# Fitting an antibody Fv to a helix and loop of a Kineococcus radiotolerans membrane protein

The site on this integral membrane protein from Kineococcus radiotolerans poses a mixed chemical problem. An alanine-rich helix face leads into a loop where acidic and basic side chains sit next to prolines and small nonpolar residues. A binder must cover the nonpolar surface while finding partners for the charges and backbone groups it shields from water.

Target sequence: MEPIHLARILALVNTALDGLVVGLGQRTYDLPGRGRRLAAQCGVAFAAGAVMAAADAVWDAATRDRTAPVDPDVIPAHESSLAIGHLVLSTACLPVWWFGRGLPERMRRGGNPRPNRTLALPLGLAYAAGAAPLWWAHARRRTDALTP

Starting antibody Fv: VH: EVKLHQSGAELVNPGASVKISCKAPGYISTSKYTEWVKQRPGHGLEWIGEIYTVFALTNYNEKFKDKATFTADTSSNTAYMQLSSLTSDDSAVYYCAKYFNYYWGQGTTVTVSS VL: DIELTQSPSSMYASLGERVTITCKASQDINNFVNWFQQKPGKSPKTLIYHASILADGVPSRFSGSGSGQDYSLIISSLEFEDMGIYYCLQNRSLPLTFGGGTKLELK

Backbone model:
């Protein structure tokens, strides 16, 4: 398999994972009690971290014979760009969260017993749509970092 | 300059075990393999094996599969190699390395007393 | 296992001389070969990776060439600091294997 094709498949996986983290995270606010909510949130974070680490392991195994030597004290530019892109995306989401923070309670008053469950899919998909360009650019850049 | 920091020299009795550490400083790079290499005087360099530290996935050189055991602690970015049932043939300098032996540790001298 | 045969096993050379060290693989390794220098009491230092790419901080008098099964490390003009032992490594397939080494000494 060409490295660019594997990188794009992994980018799609990580994009979907970003959306799932946001959507499942939204669902946790329907849980009663802070203890259960925190436990669920920690579980979502751990599972997402495990899947992302597995995706990196697949990449490392598939490209081990072409990995460019890098200084282990230096974060590669394509990883920094991805992190900065996620920071920008998350910051851009703050107005939506701020103006939408009352929406779950309004939905409850309107008869919806699980408004955060209802919001999970739309918010997850919206975040994934914003994250998709970040992961797609990352896929190209990590492939370009391989030795010819 | 040394990029990987290994634990200090060991003087051990035959039949004992020794555990060598290898700590990578800084941010976790795109490659998570840690390679282990043995050097005896007059015998050159031998690849012992490798560990993918995040999942502790190992590949051993068949020659060393009953001698070496790799473990890792991802929270401290440290890989370990345990050598068991030591004999005089195990007296050597042991290196860790990353990126297919592009970056090397300073080496750990193991001396098995007679 | 891929065997690497280094030649010569040792050599004497004069300052300013062009030095060539060879590494022959038992099968095609598609340029996945690294070259190292090791001075007494020190860890190996990478000179060349992927057959021909010069590692950071390595003087331009070092170069690598070759393809398929046959690879060479070339020092265009030997300097005193270049004395030591040189190794090749194939990183095409597991187990990773090293050449037997070439000891380079001043004539």
């Amino acid at each position: 398999m060409e490295p660019i094709h594997l990188a794009r498949i992994l980018a799609l996986v990580n994009t979907a994972l970003d959306g799932l983290v946001v959507g499942l995270g939204q669902r946790t606010y329907d849980l009663p009690g802070r203890g259960r909510r925190l436990a669920a949130q920690c579980g979502v974070a751990f599972a997402a971290g495990a899947v992302m680490a597995a995706a990196d392991a697949v990449w490392d195994a598939a490209t081990r014979d072409r990995t460019a030597p890098v200084d282990p004290d230096v974060i590669p530019a394509h990883e920094s760009s991805l992190a900065i892109g996620h920071l920008v995306l998350s910051t851009a989401c703050l107005p939506v969260w701020w103006f939408g923070r009352g929406l779950p309670e309004r939905m409850r008053r309107g008869g919806n017993p699980r408004p955060n469950r209802t919001l999970a899919l739309p918010l997850g998909l919206a975040y994934a749509a914003g994250a998709a360009p970040l992961w797609w650019a990352h896929a190209r850049r990590r492939t370009d970092a391989l030795t010819p | 300059e040394v990029k990987l920091h290994q634990s200090g020299a060991e003087l051990v009795n035959p039949g004992a075990s020794v555990k060598i550490s290898c700590k990578a400083p800084g941010y976790i790079s795109t490659s998570k393999y840690t390679e282990w290499v043995k050097q005896r005087p007059g015998h050159g360099l031998e690849w012992i094996g490798e560990i993918y530290t995040v999942f502790a996935l190992t590949n051993y050189n068949e020659k060393f599969k009953d001698k070496a055991t790799f473990t890792a602690d991802t929270s401290s970015n440290t890989a370990y190699m345990q050598l068991s049932s030591l004999t005089s043939d195990d007296s050597a300098v042991y290196y860790c390395a990353k990126y297919f032996n592009y970056y090397w540790g300073q080496g750990t001298t193991v001396t098995v007393s007679s | 296992d891929i065997e690497l045969t280094q030649s010569p096993s040792s050599m004497y050379a004069s300052l300013g001389e062009r030095v060539t060290i060879t590494c022959k693989a038992s099968q095609d390794i598609n340029n996945f070969v690294n070259w190292f220098q090791q001075k007494p009491g020190k860890s190996p230092k990478t000179l060349i990776y992927h057959a021909s790419i010069l590692a950071d901080g390595v003087p331009s008098r070092f170069s690598g060439s070759g393809s398929g099964q046959d690879y060479s490390l070339i020092i265009s003009s030997l300097e005193f600091e270049d004395m030591g032992i040189y190794y090749c490594l194939q990183n095409r397939s597991l187990p990773l294997t090293f050449g037997g080494g070439t000891k380079l000494e001043l004539k």

All structures and binding effects described here are computed, and none is measured. Residues are numbered sequentially along each chain, not by an antibody scheme. Each step is compared with the parent sequence, meaning the best design up to that point.

## Step 1: light-chain A55L

Light-chain Ala55, in CDR-L2, has no stable contact with the target. Swapping it for leucine gives a predicted gain, and A55L enters the parent sequence.

Leu55 makes no stable contact either, although light-chain His50 now rests against target Thr147. The benefit may be indirect, since the leucine's own contacts do not explain it.

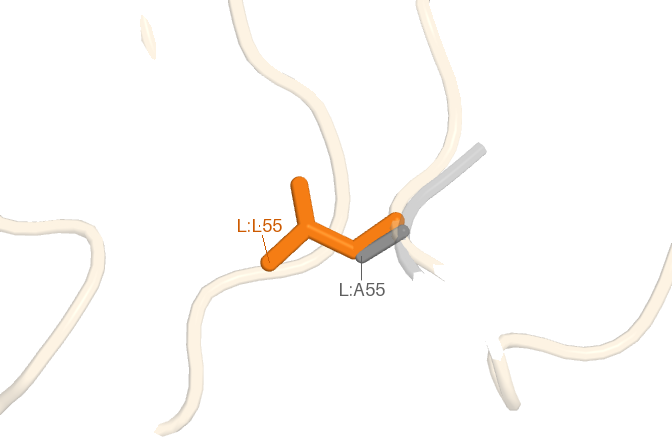
Light-chain A55L is shown with the old side chain in gray and the new in orange; target residues, blue in other close-ups, are too distant to appear. Only one of the repeated predictions is pictured each time, with dashes for its possible hydrogen bonds; a bond that most other predictions lack is treated as absent in the text.

## Step 2: light-chain I53K, N91H and L94R

Light-chain Ile53 in CDR-L2 has no lasting target contact, while Asn91 and Leu94 in CDR-L3 only graze target Asp65 and Arg64, respectively. With all three swaps, predicted affinity is higher, and they are carried forward.

Light-chain His91 hydrogen bonds to target Asp65, and Arg94 forms a salt bridge with the same carboxylate, despite lying against the like-charged target Arg64. Light-chain Lys53 and His50 meet target Pro148, light-chain Leu55 reaches target Pro69, and heavy-chain Tyr102 bonds to the backbone of target Thr67. Salt bridges from heavy-chain Glu35 to target Arg64 and from light-chain Arg92 to target Asp65 are lost. Better pairing with Asp65 plausibly helps outweigh these costs, but no swap can be credited alone.

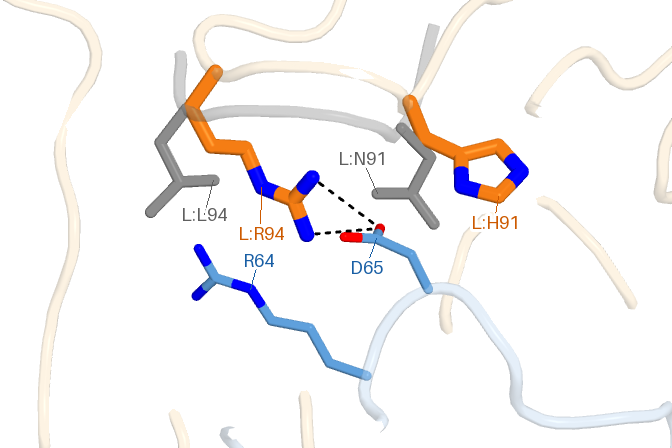
Light-chain L94R and N91H are shown with target Arg64 and Asp65.

## Step 3: heavy-chain S29T and Y33I

In CDR-H1, heavy-chain Ser29 has no regular target partner, whereas Tyr33 lies across target Asp60, Ala61 and Arg64. The two swaps cause a large predicted loss and are discarded.

The variant cannot be placed reliably on the target, so its contacts are unknown. A branched isoleucine probably cannot replace the broad ring at the end of the helix, though S29T may contribute.

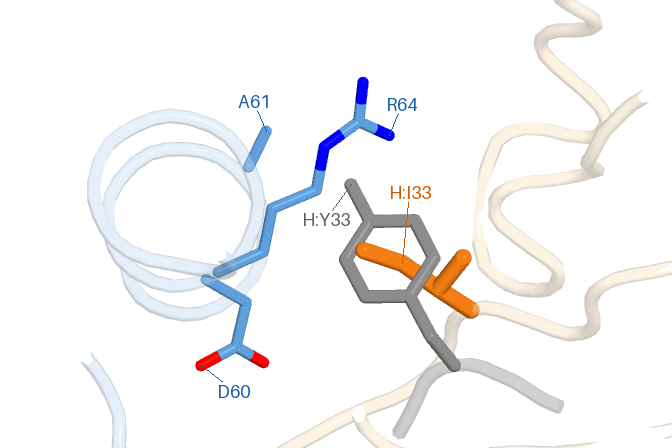
Heavy-chain Y33I is shown with target Asp60, Ala61 and Arg64.

## Step 4: heavy-chain Y52N and Y99W

Heavy-chain Tyr52 in CDR-H2 covers target Ala57 and Asp60 and hydrogen bonds to the latter. Heavy-chain Tyr99 in CDR-H3 touches target Thr67. Replacing both is predicted to destabilize the complex, so the parent sequence stands.

Asn52 loses hold of the helix, and Trp99 contacts target Val70 instead of Thr67. Asparagine can donate a hydrogen bond but is likely too short to do so here. Any cost of the larger tryptophan cannot be separated from this.

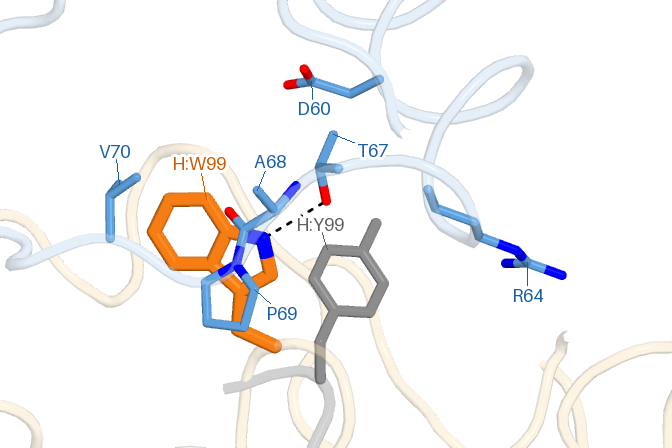
Heavy-chain Y99W is shown with target Asp60, Arg64 and Thr67 through Val70.

## Step 5: heavy-chain I28Y and F100P

Neither heavy-chain Ile28 in CDR-H1 nor Phe100 in CDR-H3 consistently touches the target in the parent sequence. The swaps together are predicted to stabilize the complex, and both are kept.

Tyr28 settles against target Ile75 and Pro76, while Pro100 brushes target Arg64 and Asp65. Light-chain Lys53 leaves target Pro148. The aromatic ring may help by covering a nonpolar patch, and proline may stiffen CDR-H3, but their shares are unresolved.

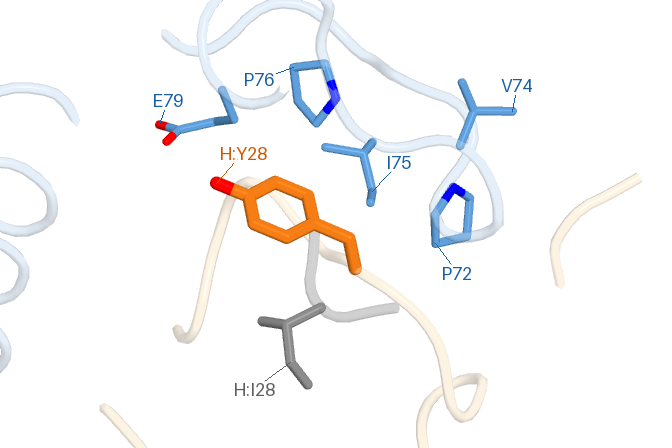
Heavy-chain I28Y is shown with target Pro72, Val74, Ile75, Pro76 and Glu79.

## Step 6: light-chain Y49S and L55S

Light-chain Tyr49, a framework residue, and Leu55 both lean on target Pro69, and the tyrosine also meets target Thr147. With serine at both positions, predicted affinity is far lower, and neither swap is retained.

No dependable bound arrangement emerges. A proline ring suits aromatic and aliphatic neighbours, so two small polar side chains probably leave it poorly covered.

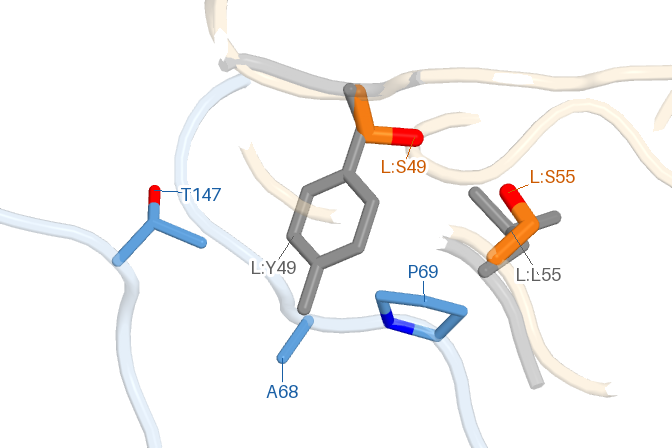
Light-chain Y49S and L55S are laid onto the earlier design's pose beside target Ala68, Pro69 and Thr147.

## Step 7: heavy-chain F55L and Y103A

Heavy-chain Phe55 in CDR-H2 spans target Ala53, Ala54 and Ala57, and heavy-chain Tyr103 in CDR-H3 hydrogen bonds to the backbone of target Val70. The result of shrinking both is a predicted loss, leaving the parent sequence unchanged.

The new leucine reaches only target Ala53, and Ala103 makes no lasting contact. Heavy-chain Tyr99 and Asn101 gain bonds to the backbone of target Arg64 and Val70, respectively. These apparently do not make up for removing the two rings.

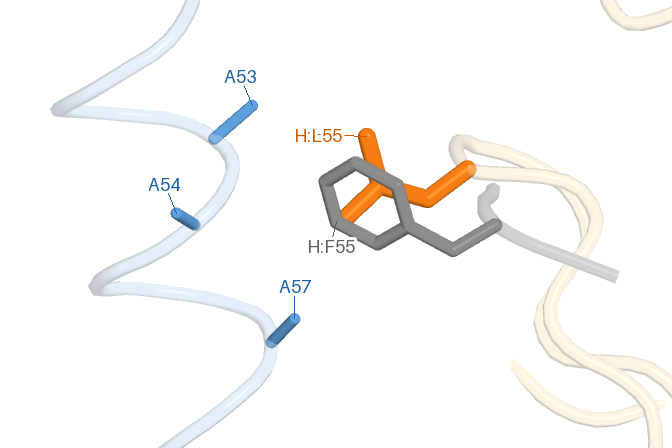
Heavy-chain F55L is shown with target Ala53, Ala54 and Ala57.

## Step 8: heavy-chain T30S, light-chain F32L and L55I

Heavy-chain Thr30 in CDR-H1 contacts target Val70 and Pro76. Light-chain Phe32 in CDR-L1 lies against target Asp65 and Arg66, and light-chain Leu55 against target Pro69. The three swaps leave predicted affinity essentially unchanged and are not adopted.

Ser30 forms a backbone-to-backbone hydrogen bond with target Pro72, Leu32 keeps target Asp65 but not Arg66, and Ile55 still meets target Pro69. Some packing elsewhere is lost. The swaps may each be mild, or their effects may cancel.

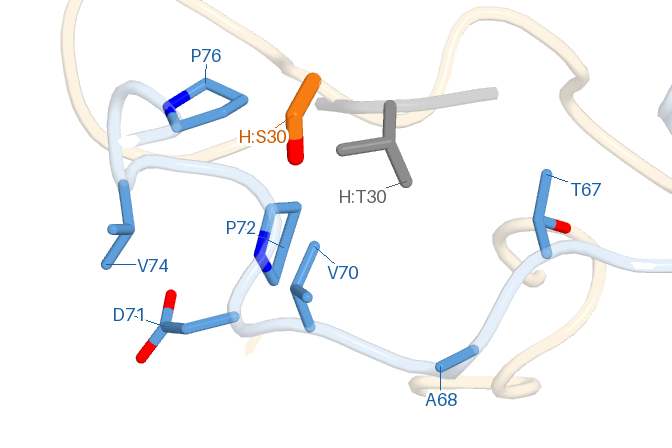
Heavy-chain T30S is shown with the target loop, including Val70, Pro72 and Pro76.

## Step 9: heavy-chain Y27T and light-chain H91T

Heavy-chain Tyr27 in CDR-H1 only skims target Pro72 and Asp73, while light-chain His91 presses against target Asp65 and hydrogen bonds to it. Predicted affinity is lower with threonine at both sites, and the variant is dropped.

Thr27 has no stable contact, and Thr91 hardly reaches the aspartate. The missing hydrogen bond is a likely cause, although Y27T could add to the loss.

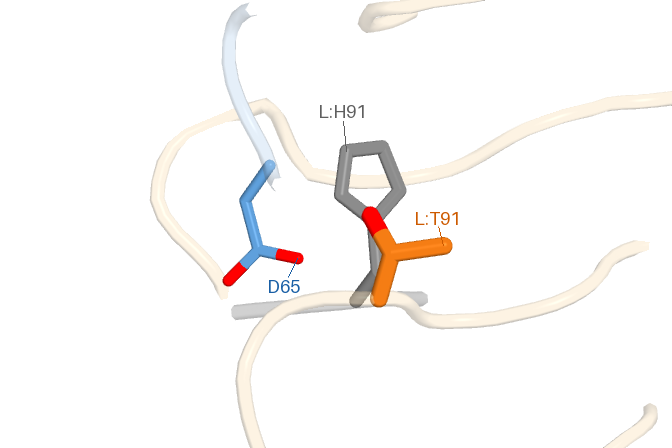
Light-chain H91T is shown with target Asp65.

## Step 10: heavy-chain Y28S and light-chain H91N

This step replaces heavy-chain Tyr28, which covers target Ile75 and Pro76, and returns light-chain His91, the partner of target Asp65, to asparagine. The pair is predicted to destabilize the complex and is set aside.

Ser28 touches target Pro72 instead, and heavy-chain Tyr27 takes up contact with target Ile75. Asn91 makes only glancing contact with the aspartate. Both reduced nonpolar coverage and the lost hydrogen bond could be responsible.

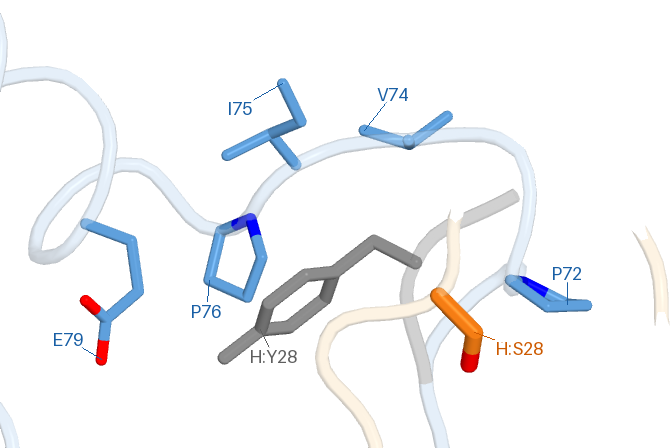
Heavy-chain Y28S is shown with target Pro72, Val74, Ile75, Pro76 and Glu79.

## Step 11: heavy-chain F55Y and light-chain L55I

Heavy-chain Phe55 sits on target Ala53, Ala54 and Ala57, and light-chain Leu55 on target Pro69. A large predicted loss follows these two swaps, and the parent sequence is retained.

Both new residues keep those contacts, and the tyrosine even adds a hydrogen bond to the backbone of target Ala54. Light-chain His50 leaves target Thr147, but the contacts do not explain so large a drop. Because L55I also appears in the neutral step 8, suspicion falls on F55Y, whose hydroxyl may be costly to remove from water. That swap is not tested alone.

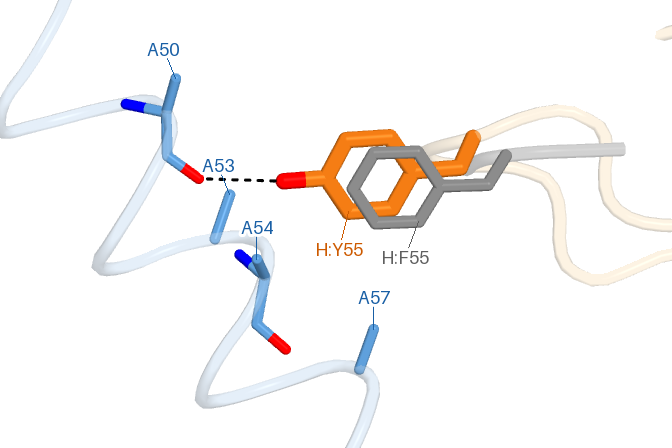
Heavy-chain F55Y is shown with target Ala50, Ala53, Ala54 and Ala57.

## Step 12: heavy-chain Y52S and Y99F

Heavy-chain Tyr52 engages target Ala57 and Asp60, and heavy-chain Tyr99 now lies along target Arg64, Asp65 and Thr67. The swaps lower predicted affinity and are not carried forward.

Ser52 keeps neither the packing nor the hydrogen bond to target Asp60, and Phe99 only grazes target Arg64. As in step 4, a short residue at position 52 accompanies a loss, which suggests that tyrosine's reach matters. Position 99 changes in both cases, however.

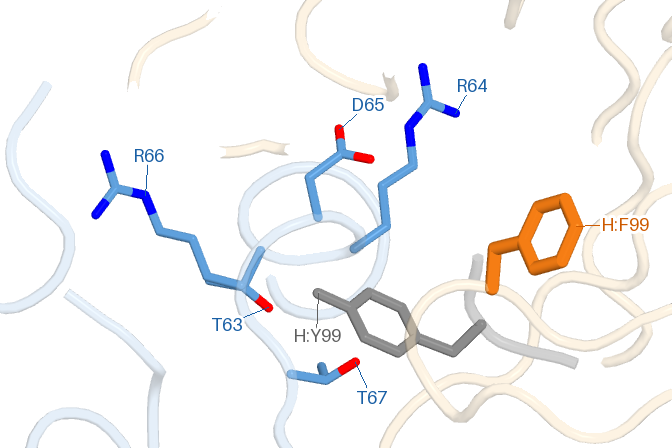
Heavy-chain Y99F is shown with target Thr63 through Thr67.

## Step 13: heavy-chain Y99A and N101M

Heavy-chain Tyr99 contacts target Arg64, Asp65 and Thr67, while its CDR-H3 neighbour Asn101 has no consistent partner. Predicted affinity is higher after the swaps, and both join the parent sequence.

Ala99 only brushes target Arg64 and Thr67, and Met101 makes no stable contact. Heavy-chain Tyr102 gains packing against target Thr67, while light-chain His50 loses target Thr147. The swapped residues' own contacts do not explain the gain, though CDR-H3 may settle differently. Since Tyr99 is dispensable here, losing Tyr52 becomes the likelier explanation for steps 4 and 12.

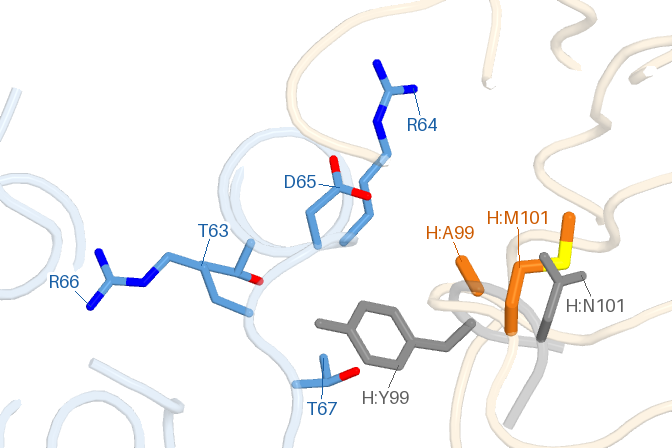
Heavy-chain Y99A and N101M are shown with target Thr63 through Thr67.

## Step 14: light-chain H91K

Light-chain His91 both touches and hydrogen bonds to target Asp65. On its own, the swap to lysine gives a predicted loss, so histidine stays.

Lys91 still touches the aspartate but forms neither a hydrogen bond nor a salt bridge with it. A new salt bridge between heavy-chain Lys32 and target Asp60 evidently does not compensate. Threonine and asparagine also miss the bond at position 91, so donor placement seems to matter more than positive charge.

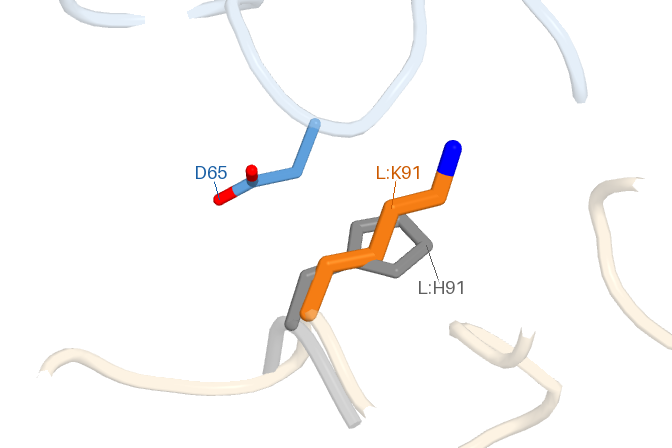
Light-chain H91K is shown with target Asp65.

## Step 15: heavy-chain Y102F

Heavy-chain Tyr102 in CDR-H3 hydrogen bonds to the backbone of target Thr67 and lies along target Thr67, Ala68 and Pro69. Removing its hydroxyl is predicted to destabilize the complex greatly, and the swap is rejected.

Phe102 holds no stable target contact, although heavy-chain Pro100 and Met101 pick up contacts along the same stretch. The hydrogen bond probably anchors the ring, so that losing it costs the packing too.

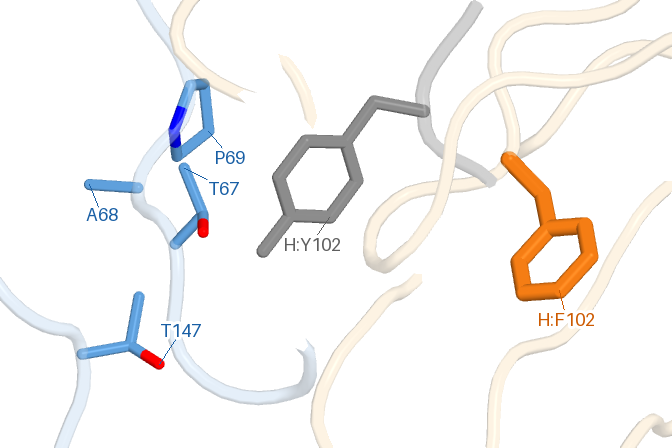
Heavy-chain Y102F is shown with target Thr67, Ala68, Pro69 and Thr147.

## The combined swaps

The best design is that of step 13, with predicted affinity far higher than at the start and a confidently modelled interface. It carries heavy-chain I28Y, Y99A, F100P and N101M, and light-chain I53K, A55L, N91H and L94R.

Final sequence: VH: EVKLHQSGAELVNPGASVKISCKAPGYYSTSKYTEWVKQRPGHGLEWIGEIYTVFALTNYNEKFKDKATFTADTSSNTAYMQLSSLTSDDSAVYYCAKAPMYYWGQGTTVTVSS VL: DIELTQSPSSMYASLGERVTITCKASQDINNFVNWFQQKPGKSPKTLIYHASKLLDGVPSRFSGSGSGQDYSLIISSLEFEDMGIYYCLQHRSRPLTFGGGTKLELK

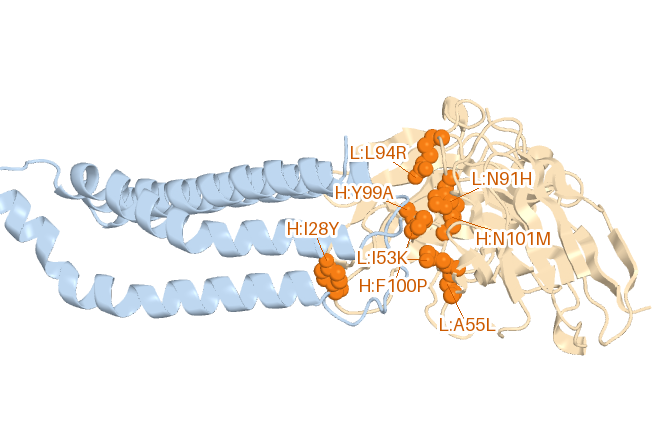
The whole final complex is shown with the target in pale blue, the binder in pale orange and side chains that differ from the start as orange spheres.

## What this target wants from a binder

On the helix, the predictions favor heavy-chain aromatics: Phe55 over the target's alanines, Tyr52 bonded to target Asp60, and Tyr33 against target Asp60, Ala61 and Arg64. In the charged stretch they favor well-placed polar partners, with heavy-chain Glu50 at target Arg64 and light-chain His91 and Arg94 at target Asp65.

Along the loop, they favor heavy-chain Tyr102 and Tyr103 bonded to the backbone of target Thr67 and Val70. Nonpolar cover comes from light-chain Tyr49 and Leu55 at target Pro69 and heavy-chain Tyr28 at target Ile75. Single swaps support heavy-chain Tyr102 and light-chain His91 and Leu55, whereas the other preferences rest on combined swaps or modelled contacts.

The predictions disfavor shrinking the helix-facing rings, surrounding target Pro69 with small polar residues, and trading a fitted hydrogen bond for charge alone. They also argue against treating tyrosine and phenylalanine as interchangeable: the hydroxyl is strongly favored at heavy-chain position 102 and is probably best avoided at heavy-chain position 55.